Seminar talk: an antibody Fv on a PLAT domain surface

The surface covered by the binder is a mix of strand and loop. Strand residues T91 to E94 lie along one part, K35 to I37 along another, and the loops P29 to A34 and A69 to E71 fill in around them. Charges of both signs sit close together here: D36, E71 and E94 are acidic, while K35, R82 and R93 are basic. The target is a PLAT domain-containing protein from Candidatus Omnitrophota, and the binder is an antibody Fv. Structures and binding effects alike were computed; nothing in this talk was measured.

Target sequence: MSLKNQFSVDVINCFLNTAEFAEVITYAPEGQAAKDINAIVVRGRLEPGSEDQGRGLQNQAEIYIANDATEGVTSVDKKDDRITLNDIEGTSREARIIEVLHNDEGAWHLLLGW

Starting VH and VL: VH: EVQLVQSGAEVKKPGASVKVSCKASGYGFNGGIIYWVRQAPGQGLEWIGEIYFASDRKNFNEKFKSRATLTVDTSTSTAYLELSSLRSEDTAVYYCARHEPGLYWGQGTLVTVSS VL: DIQMTQSPSSLSASVGDRVTITCKASQNINRYLAWFQQKPGKAPKGLIRSASTLQSGVPSRFSGSGSGTDFTLTISSLQPEDFATYYCQQRYSLPITFGQGTKVEIK

Backbone model:
């Protein structure tokens, strides 16, 4: 693990533990009790110059959650896990995991869609 | 604020079925988990199961799994519990509750099963 | 199944008293515990989630603490409207289970 990668993990975990940067989401593995965990949520917007009107990034978000049994999750099932979070307008959404963008010893970086 | 409004009290005979509704309202509600819990007279709380409002996923307490049906109608923001093969021990107040954000509960529906 | 045991099963206290209710889980549930208040003839109301997080609109005299197996709900200065039965609930594993309840009576 490069020094840069270790620094990013430490910073992300710090932000996950602060109320200013983290919000509570519900992580629900299929057939298991849903967990309320802290996440850093990055919400999408329409990209400048996009021709995809009313589509795309409005129904997507990225999240960072701890790779930890207590404060997050230690496994991610892209197909079957679901996440409940608020969209940019405050509407509660049940999201599926589109992609695992990054995973390391401290954090998961997930792309969500609904 | 999110509100959960349940259907009215029911009186049933043993062997019948009952269907309780739970209408959700409030800004920003298009997903989440609806729990169903019952409380027999003078007793504590017993979890029946849960349903995911958007995806229709379900988890059940094994005690009820063979007799309980959980559904949602997303067009009306209404969740339903149907309990079949009723017995006198099913007499209880039946509650729906929302998992997040506020742990909101419906007002309860009394189901009386008289032999 | 995870058993949740509350104590005491009932208590009587005066307005202004500090009241403490405990909830013990039969196994480690981390912080996945909620507290509810139920008044006679009414639905339960959520007070605390994740062991210590106070729900919106709940007075600050309510607080929760604990992790693992031992959890506490505290009412710092009991008010007349706090007469109720209190339940803990674990959400660590299925099936979801509740404590048997603690009835708080005001003298």
């Amino acid at each position: 693990m490069s020094l840069k990668n270790q620094f990013s993990v430490d910073v992300i975990n710090c932000f996950l533990n602060t109320a200013e940067f983290a919000e509570v989401i519900t992580y629900a593995p299929e057939g298991q009790a849903a967990k309320d965990i802290n996440a850093i949520v990055v919400r999408g917007r329409l990209e400048p110059g996009s021709e995809d009107q009313g589509r795309g990034l409005q129904n997507q978000a990225e999240i960072y959650i701890a790779n930890d049994a207590t404060e997050g999750v230690t496994s991610v099932d892209k197909k079957d896990d679901r996440i409940t979070l608020n969209d940019i307008e405050g509407t509660s959404r049940e999201a599926r995991i589109i992609e695992v963008l990054h995973n390391d010893e401290g954090a998961w970086h997930l792309l969500l869609g609904w | 604020e999110v509100q959960l409004v349940q259907s009215g009290a029911e009186v049933k005979k043993p062997g019948a079925s009952v269907k309780v509704s739970c209408k959700a309202s409030g800004y920003g509600f298009n997903g989440g988990i609806i729990y169903w819990v019952r409380q027999a007279p003078g007793q504590g709380l017993e979890w029946i199961g849960e349903i995911y409002f958007a995806s229709d996923r379900k988890n059940f307490n094994e005690k009820f799994k063979s007799r309980a049906t959980l559904t949602v109608d997303t067009s009306t923001s209404t969740a339903y519990l149907e309990l079949s093969s009723l017995r006198s021990e099913d007499t209880a107040v039946y509650y729906c509750a929302r998992h997040e954000p506020g742990l909101y509960w419906g007002q309860g529906t009394l189901v009386t099963v008289s032999s | 199944d995870i058993q949740m045991t509350q104590s005491p099963s009932s208590l009587s206290a005066s307005v202004g008293d500090r009241v403490t209710i405990t909830c013990k889980a039969s196994q480690n549930i981390n912080r996945y515990l909620a507290w509810f208040q139920q008044k006679p003839g009414k639905a339960p109301k959520g007070l605390i989630r994740s062991a210590s997080t106070l729900q919106s609109g709940v007075p600050s005299r309510f607080s929760g603490s604990g992790s693992g197996t031992d959890f506490t709900l505290t009412i710092s200065s009991l008010q007349p409207e706090d007469f109720a039965t209190y339940y803990c609930q674990q959400r660590y594993s299925l099936p979801i289970t509740f404590g048997q309840g603690t009835k708080v009576e005001i003298k």

Residues are numbered straight along each chain, not by an antibody scheme. At the start, VH CDR1 met target S92 through its backbone, VH CDR2 sat by E94 and R82, and VH CDR3 and VL lay around D36, K35 and E71.

Round 1. Per the run, R31N + I96V in VL appeared to compromise binding, a plain predicted loss, so the start stayed the current lead. VL R31, in CDR1, had made a salt bridge with target E71; N31 only rested against T70. V96, in CDR3, touched nothing steadily, and I96 had done little more. The VL R91 salt bridge with D36 also went. Losing a positive charge beside E71 may have contributed, but the edits were not separated.

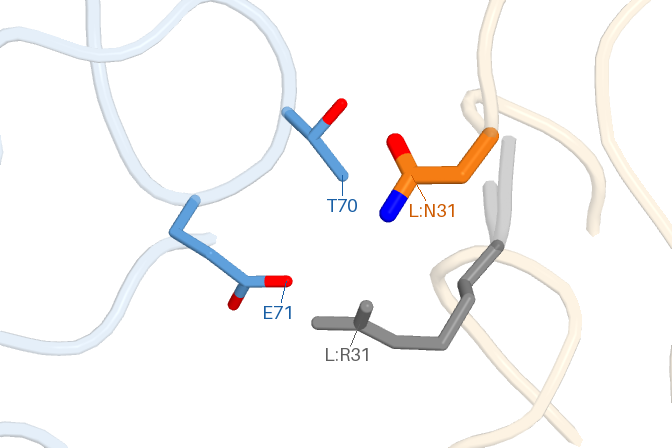
Close-up of VL R31N, with the old side chain gray, the new one orange, and target residues T70 and E71 blue. In every panel, a dashed line is a polar contact in that particular model; the discussion ignores those that don't recur across predictions.

Round 2. Against the target, N30G + A54I in VH made for a better predicted binder, and both edits were carried forward. In CDR1, N30 had leaned on T91 and paired with S92 through its backbone. G30 gave up the side chain but kept the backbone pairing and added to it. In CDR2, I54 still packed on E94 and gained a backbone H-bond to it. Perhaps the larger, greasier side chain helped there, though the pair can't be split.

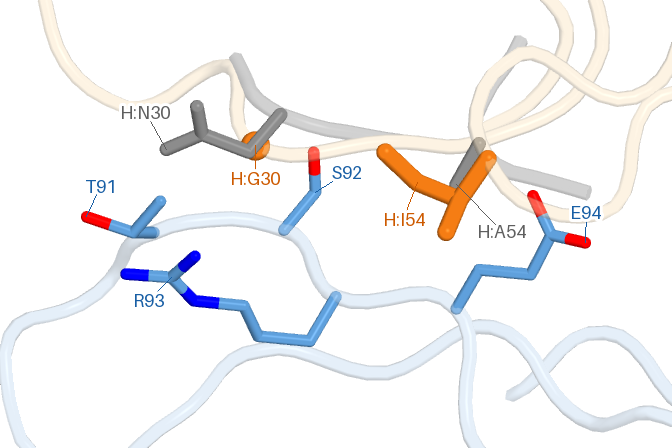
Close-up of VH N30G and A54I, with target residues T91, S92, R93 and E94.

Round 3. If the binder was given VH G28T + VL R31K, it would likely bind the target no differently, so the current lead held. VH T28 lost G28's backbone H-bonds with S92 and only grazed that strand. VL K31 kept the salt bridge with E71 and lay against T70. Lysine carries the same charge as arginine, which probably explains why that contact survived.

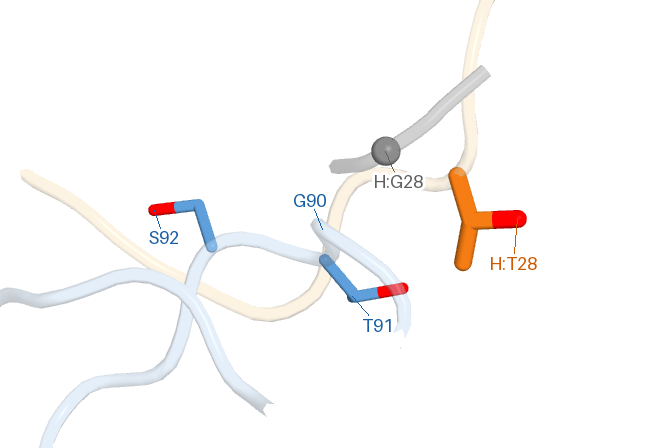
Close-up of VH G28T, with target residues G90, T91 and S92.

Round 4. The VL R91E variant was predicted to bind the target far worse, and it was dropped. In the current lead, R91 in CDR3 had only light contact with A33 and A34. No reliable placement emerged for E91, so its contacts can't be read. One likely reason is charge: an acid had been put into a neighborhood that already holds the target's D36.

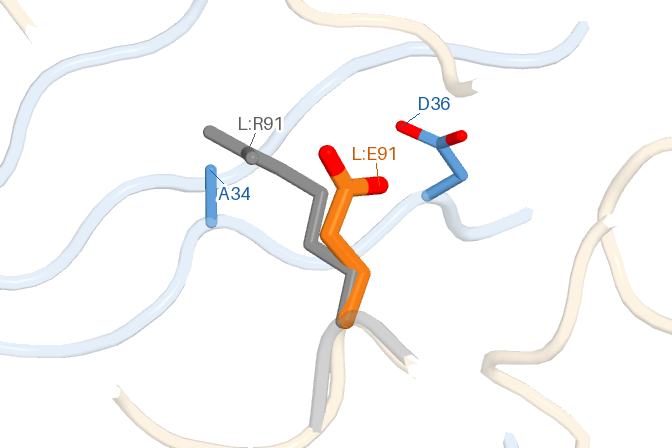
Close-up of VL R91E, laid onto the earlier design's pose, with target residues A34 and D36.

Round 5. Per the run, VH H99R appeared to be neutral, and the current lead was kept. H99, in CDR3, had packed on T26 and D36 and hydrogen-bonded to D36. R99 let go of T26, formed a salt bridge with D36, and reached A34, including its backbone. The new polar contacts may simply have offset the old ones.

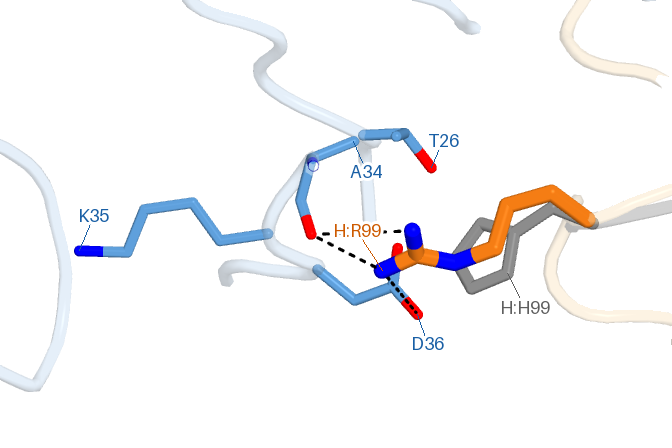
Close-up of VH H99R, with target residues T26, A34, K35 and D36.

Round 6. Against the target, VH Y52D + VL R31E made for a far worse binder by prediction, and neither edit was kept. Y52, in CDR2, had packed on A28 and E94, while VL R31 had bridged to E71. The variant's placement was too uncertain to show what replaced those contacts. Both edits put an acid near a target acid, so repulsion is a fair suspicion, but the two were never tested apart.

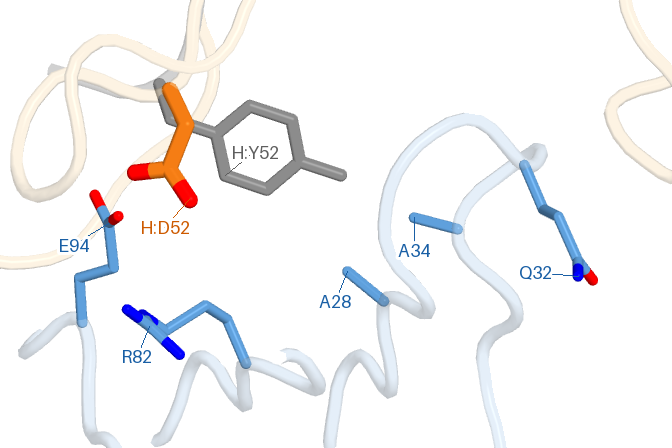
Close-up of VH Y52D, laid onto the earlier design's pose, with target residues A28, Q32, A34, R82 and E94.

Round 7. If the binder was given G30P + G31M in VH, it would likely bind the target much worse; the current lead stayed. Both glycines had paired with S92 through their backbones. P30 merely brushed S92, M31 found no lasting contact, and neighboring G28 lost its H-bonds as well. Proline's rigidity and methionine's bulk plausibly disturbed this close backbone pairing, in shares that remain unknown.

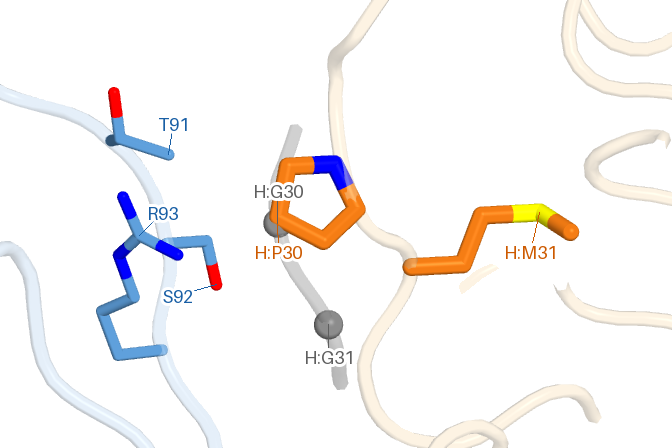
Close-up of VH G30P and G31M, with target residues T91, S92 and R93.

Round 8. The VH F29H variant was predicted to bind the target worse, and the current lead was unchanged. F29 had little direct contact of its own, just a light touch on T91 and S92, and H29 had none that lasted. The larger change was next door, where G28 and G31 lost backbone H-bonds to S92. Why this swap should disturb them is not clear from the contacts.

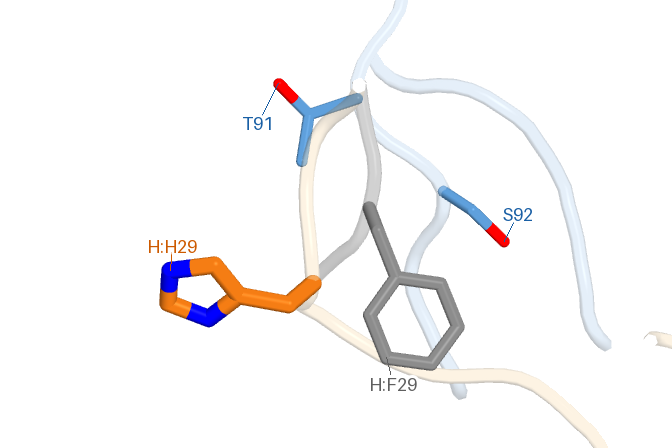
Close-up of VH F29H, with target residues T91 and S92.

Round 9. Per the run, VL L94R appeared to compromise binding severely, and it was rejected. L94, in CDR3, had packed on Q32 and A33. R94 kept that packing and even added an H-bond to the backbone of Q32. Some VH contacts with E89, S92 and R82 disappeared. A charge may suit this spot less well than a greasy side chain, but the local contacts alone don't account for so large a predicted drop.

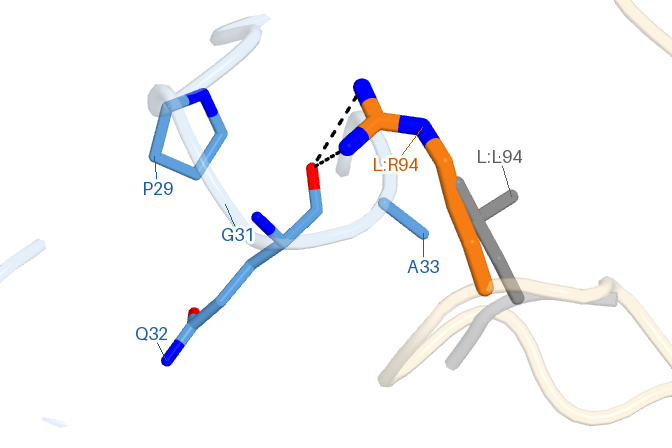
Close-up of VL L94R, with target residues P29, G31, Q32 and A33.

Round 10. Against the target, VL Y32W made for a better predicted binder and became the current lead. Y32, in CDR1, had packed on K35 and hydrogen-bonded to the backbone of T70. W32 gave up that H-bond but covered both K35 and I37. Nearby, VL N30 picked up an H-bond to T70, and the backbone of Y92 one to K35. The wider aromatic surface is a likely reason, since this edit was tried alone.

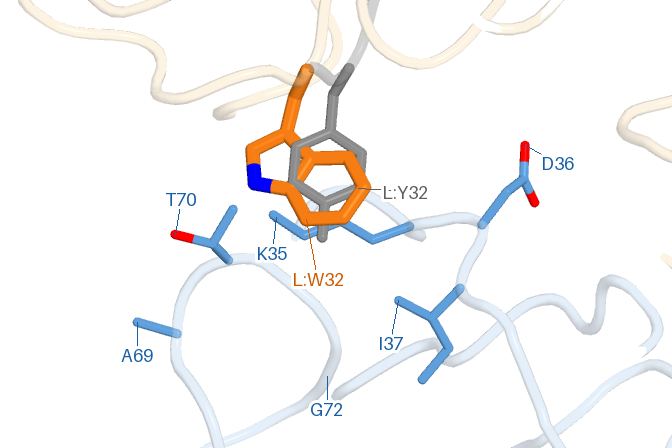
Close-up of VL Y32W, with target residues K35, D36, I37, A69, T70 and G72.

Round 11. If the binder was given F29Q + R57G in VH, it would likely bind the target no differently, so the current lead remained. Q29 barely met T91, and G28 and G30 lost backbone H-bonds with S92. In CDR2, G57 gave up R57's packing on E30 and R82 and its H-bond to the backbone of D80. It also removed a positive charge from beside R82. VH Y52 and S55 then made contact with R82, which may have made up for some of the loss.

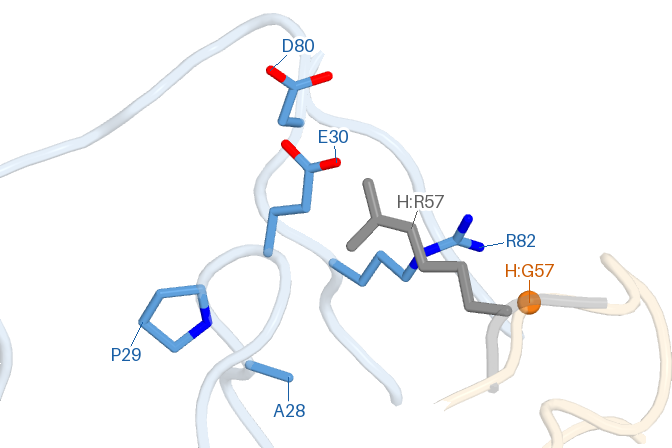
Close-up of VH R57G, with target residues A28, P29, E30, D80 and R82.

Round 12. The VH G28Q variant was predicted to bind the target about as well, and the current lead held. G28 had met S92 through backbone H-bonds alone. Q28 kept part of that pairing and laid its side chain on G90, while G30 lost one of its H-bonds to S92. The added packing may have balanced the loss.

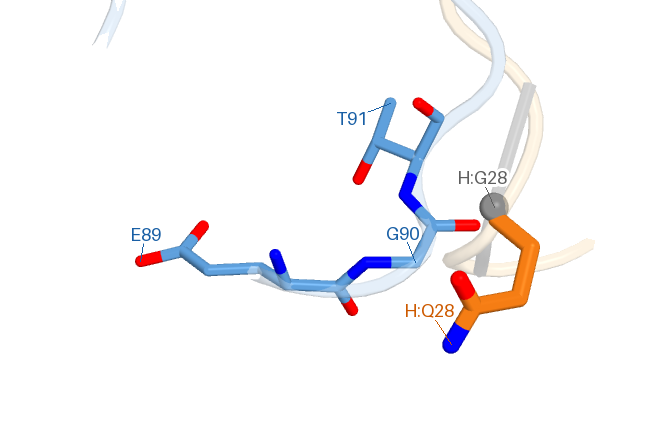
Close-up of VH G28Q, with target residues E89, G90 and T91.

Round 13. Per the run, VH N59M + VL Y92I appeared to compromise binding, and the current lead stayed. M59, in CDR2, packed on G31, where N59 had made only light contact with G31 and Q32. In VL CDR3, I92 lost the backbone H-bond to K35 and just touched A33. Losing Y92's aromatic ring may have mattered, but the contacts leave the cause open.

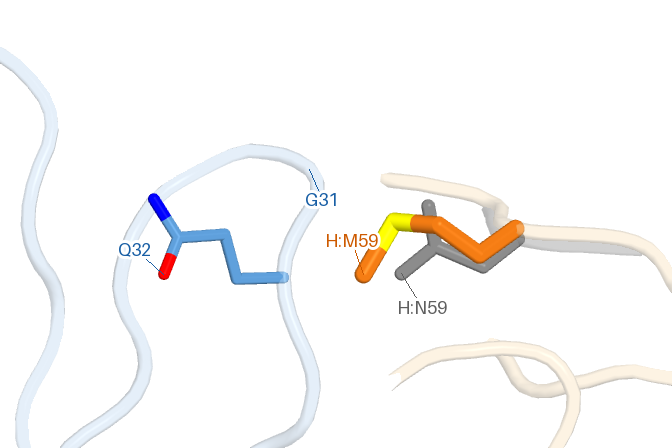
Close-up of VH N59M, with target residues G31 and Q32.

Round 14. Against the target, VL R31K made for an unchanged binder by prediction, and it was not carried forward. K31 held on to both the packing on T70 and the salt bridge with E71, as expected when one positive side chain replaces another. The Y92 backbone H-bond to K35 vanished here too, without a predicted penalty, so its loss alone is a poor explanation for round 13.

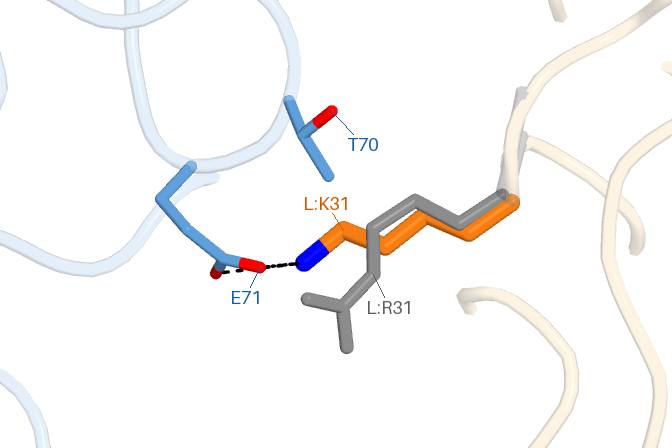
Close-up of VL R31K, with target residues T70 and E71.

Round 15. If the binder was given VH G31H + VL R91L, it would likely bind the target much worse; both edits were set aside. H31 kept only part of G31's backbone pairing with S92, and G28 and G30 lost theirs. L91 lost R91's H-bond to the backbone of A34. The whole binder also shifted on the target. Bulk at position 31 is a plausible culprit, though L91 can't be cleared.

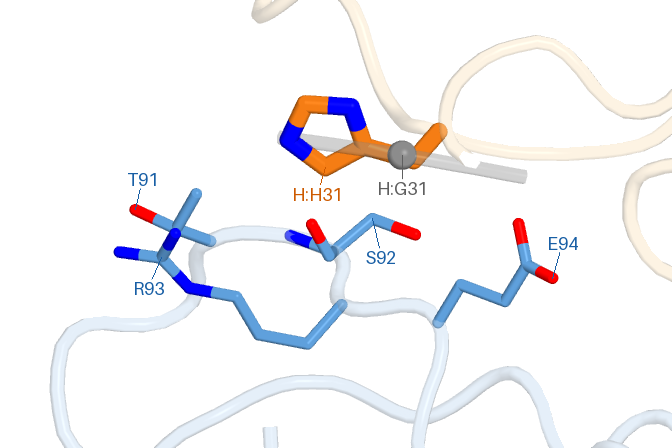
Close-up of VH G31H, with target residues T91, S92, R93 and E94.

Round 16. The VH G31Y + S55T variant was predicted to bind the target far worse, so the current lead stood. Y31 kept its own backbone H-bonds with S92 and even packed on R93 and E94, yet G28 and G30 lost theirs. In CDR2, T55 kept the backbone H-bond to E94 but not the side-chain one. Once again a large side chain at 31 came with disturbed neighbors, but S55T shares the blame.

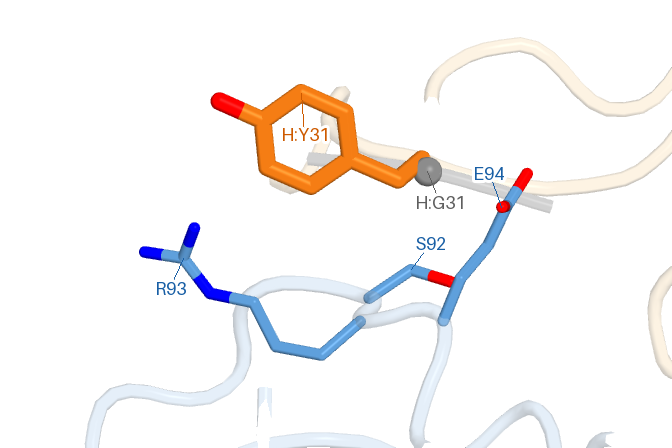
Close-up of VH G31Y, with target residues S92, R93 and E94.

Round 17. Per the run, VH E100A + VL R91H appeared to boost binding, and the pair became the current lead. E100, in VH CDR3, had packed on D36 with like charges close together; A100 made no steady contact. VL H91 kept R91's H-bond to the backbone of A34. VH H99 now packed on A34 as well, though VL R31 lost its salt bridge with E71. Relief of repulsion at D36 is a reasonable guess, but R91H may have helped too.

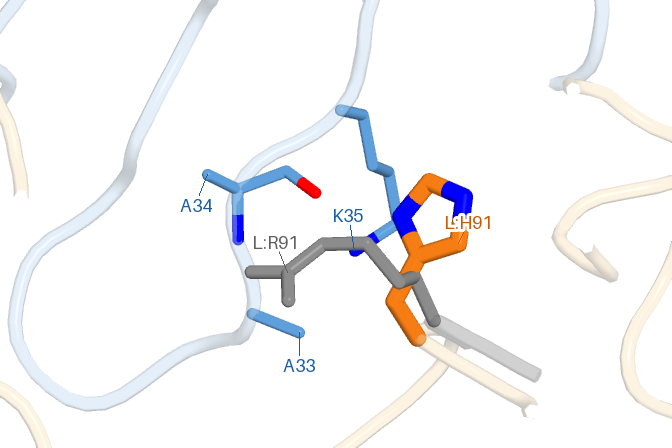
Close-up of VL R91H, with target residues A33, A34 and K35.

Round 18. Against the target, VH H99N made for an unchanged binder by prediction, so the current lead was kept. N99 left A34 and D36 and turned to T26 and T84, hydrogen-bonding to both. G28, G30 and VL H91 each lost an H-bond. A small polar side chain seems to have found substitute partners here.

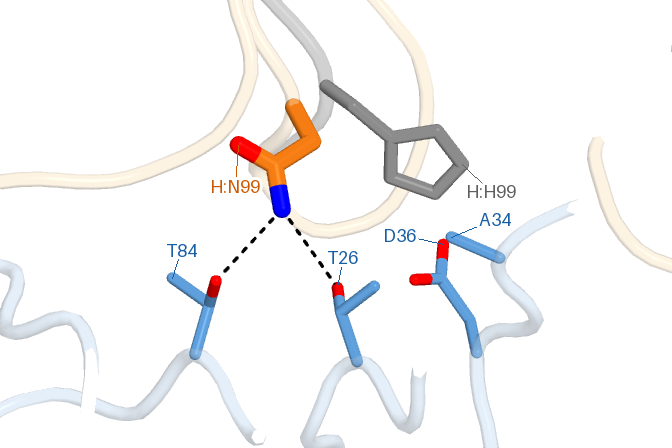
Close-up of VH H99N, with target residues T26, A34, D36 and T84.

The best design overall was therefore the one from round 17, predicted to bind far better than the start. It carries N30G, A54I and E100A in VH, and Y32W and R91H in VL.

Final VH and VL: VH: EVQLVQSGAEVKKPGASVKVSCKASGYGFGGGIIYWVRQAPGQGLEWIGEIYFISDRKNFNEKFKSRATLTVDTSTSTAYLELSSLRSEDTAVYYCARHAPGLYWGQGTLVTVSS VL: DIQMTQSPSSLSASVGDRVTITCKASQNINRWLAWFQQKPGKAPKGLIRSASTLQSGVPSRFSGSGSGTDFTLTISSLQPEDFATYYCQQHYSLPITFGQGTKVEIK

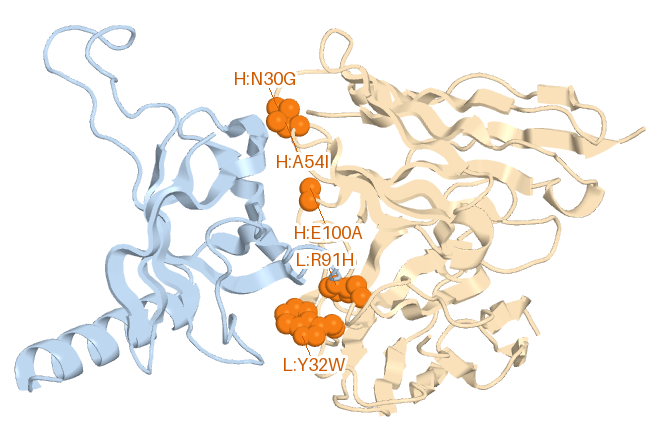
The whole final complex, with the target pale blue, the binder pale orange, and the side chains that differ from the start shown as orange spheres.

What does this target want from a binder? The predictions favor a slim VH CDR1 that pairs with S92 through its backbone. Glycine at 30 and 31 fits that best, while every larger residue tried at 31 came with a large predicted loss, always alongside a second edit. Position 28 is more forgiving. In VH CDR2, Y52, I54 and S55 gather around E94, and an acid at 52 looks unwise.

Around D36, VH 99 tolerates histidine, arginine or asparagine, and losing the acid at VH 100 probably helps. In VL, a broad aromatic at 32 to cover K35 and I37 is the clearest single gain. Position 31 suits a positive side chain near E71, 91 accepts histidine but not glutamate, and 94 should stay greasy, to lie on Q32 and A33. Above all, the predictions warn against new acids facing D36, E71 or E94, and against bulk where the VH backbone meets S92.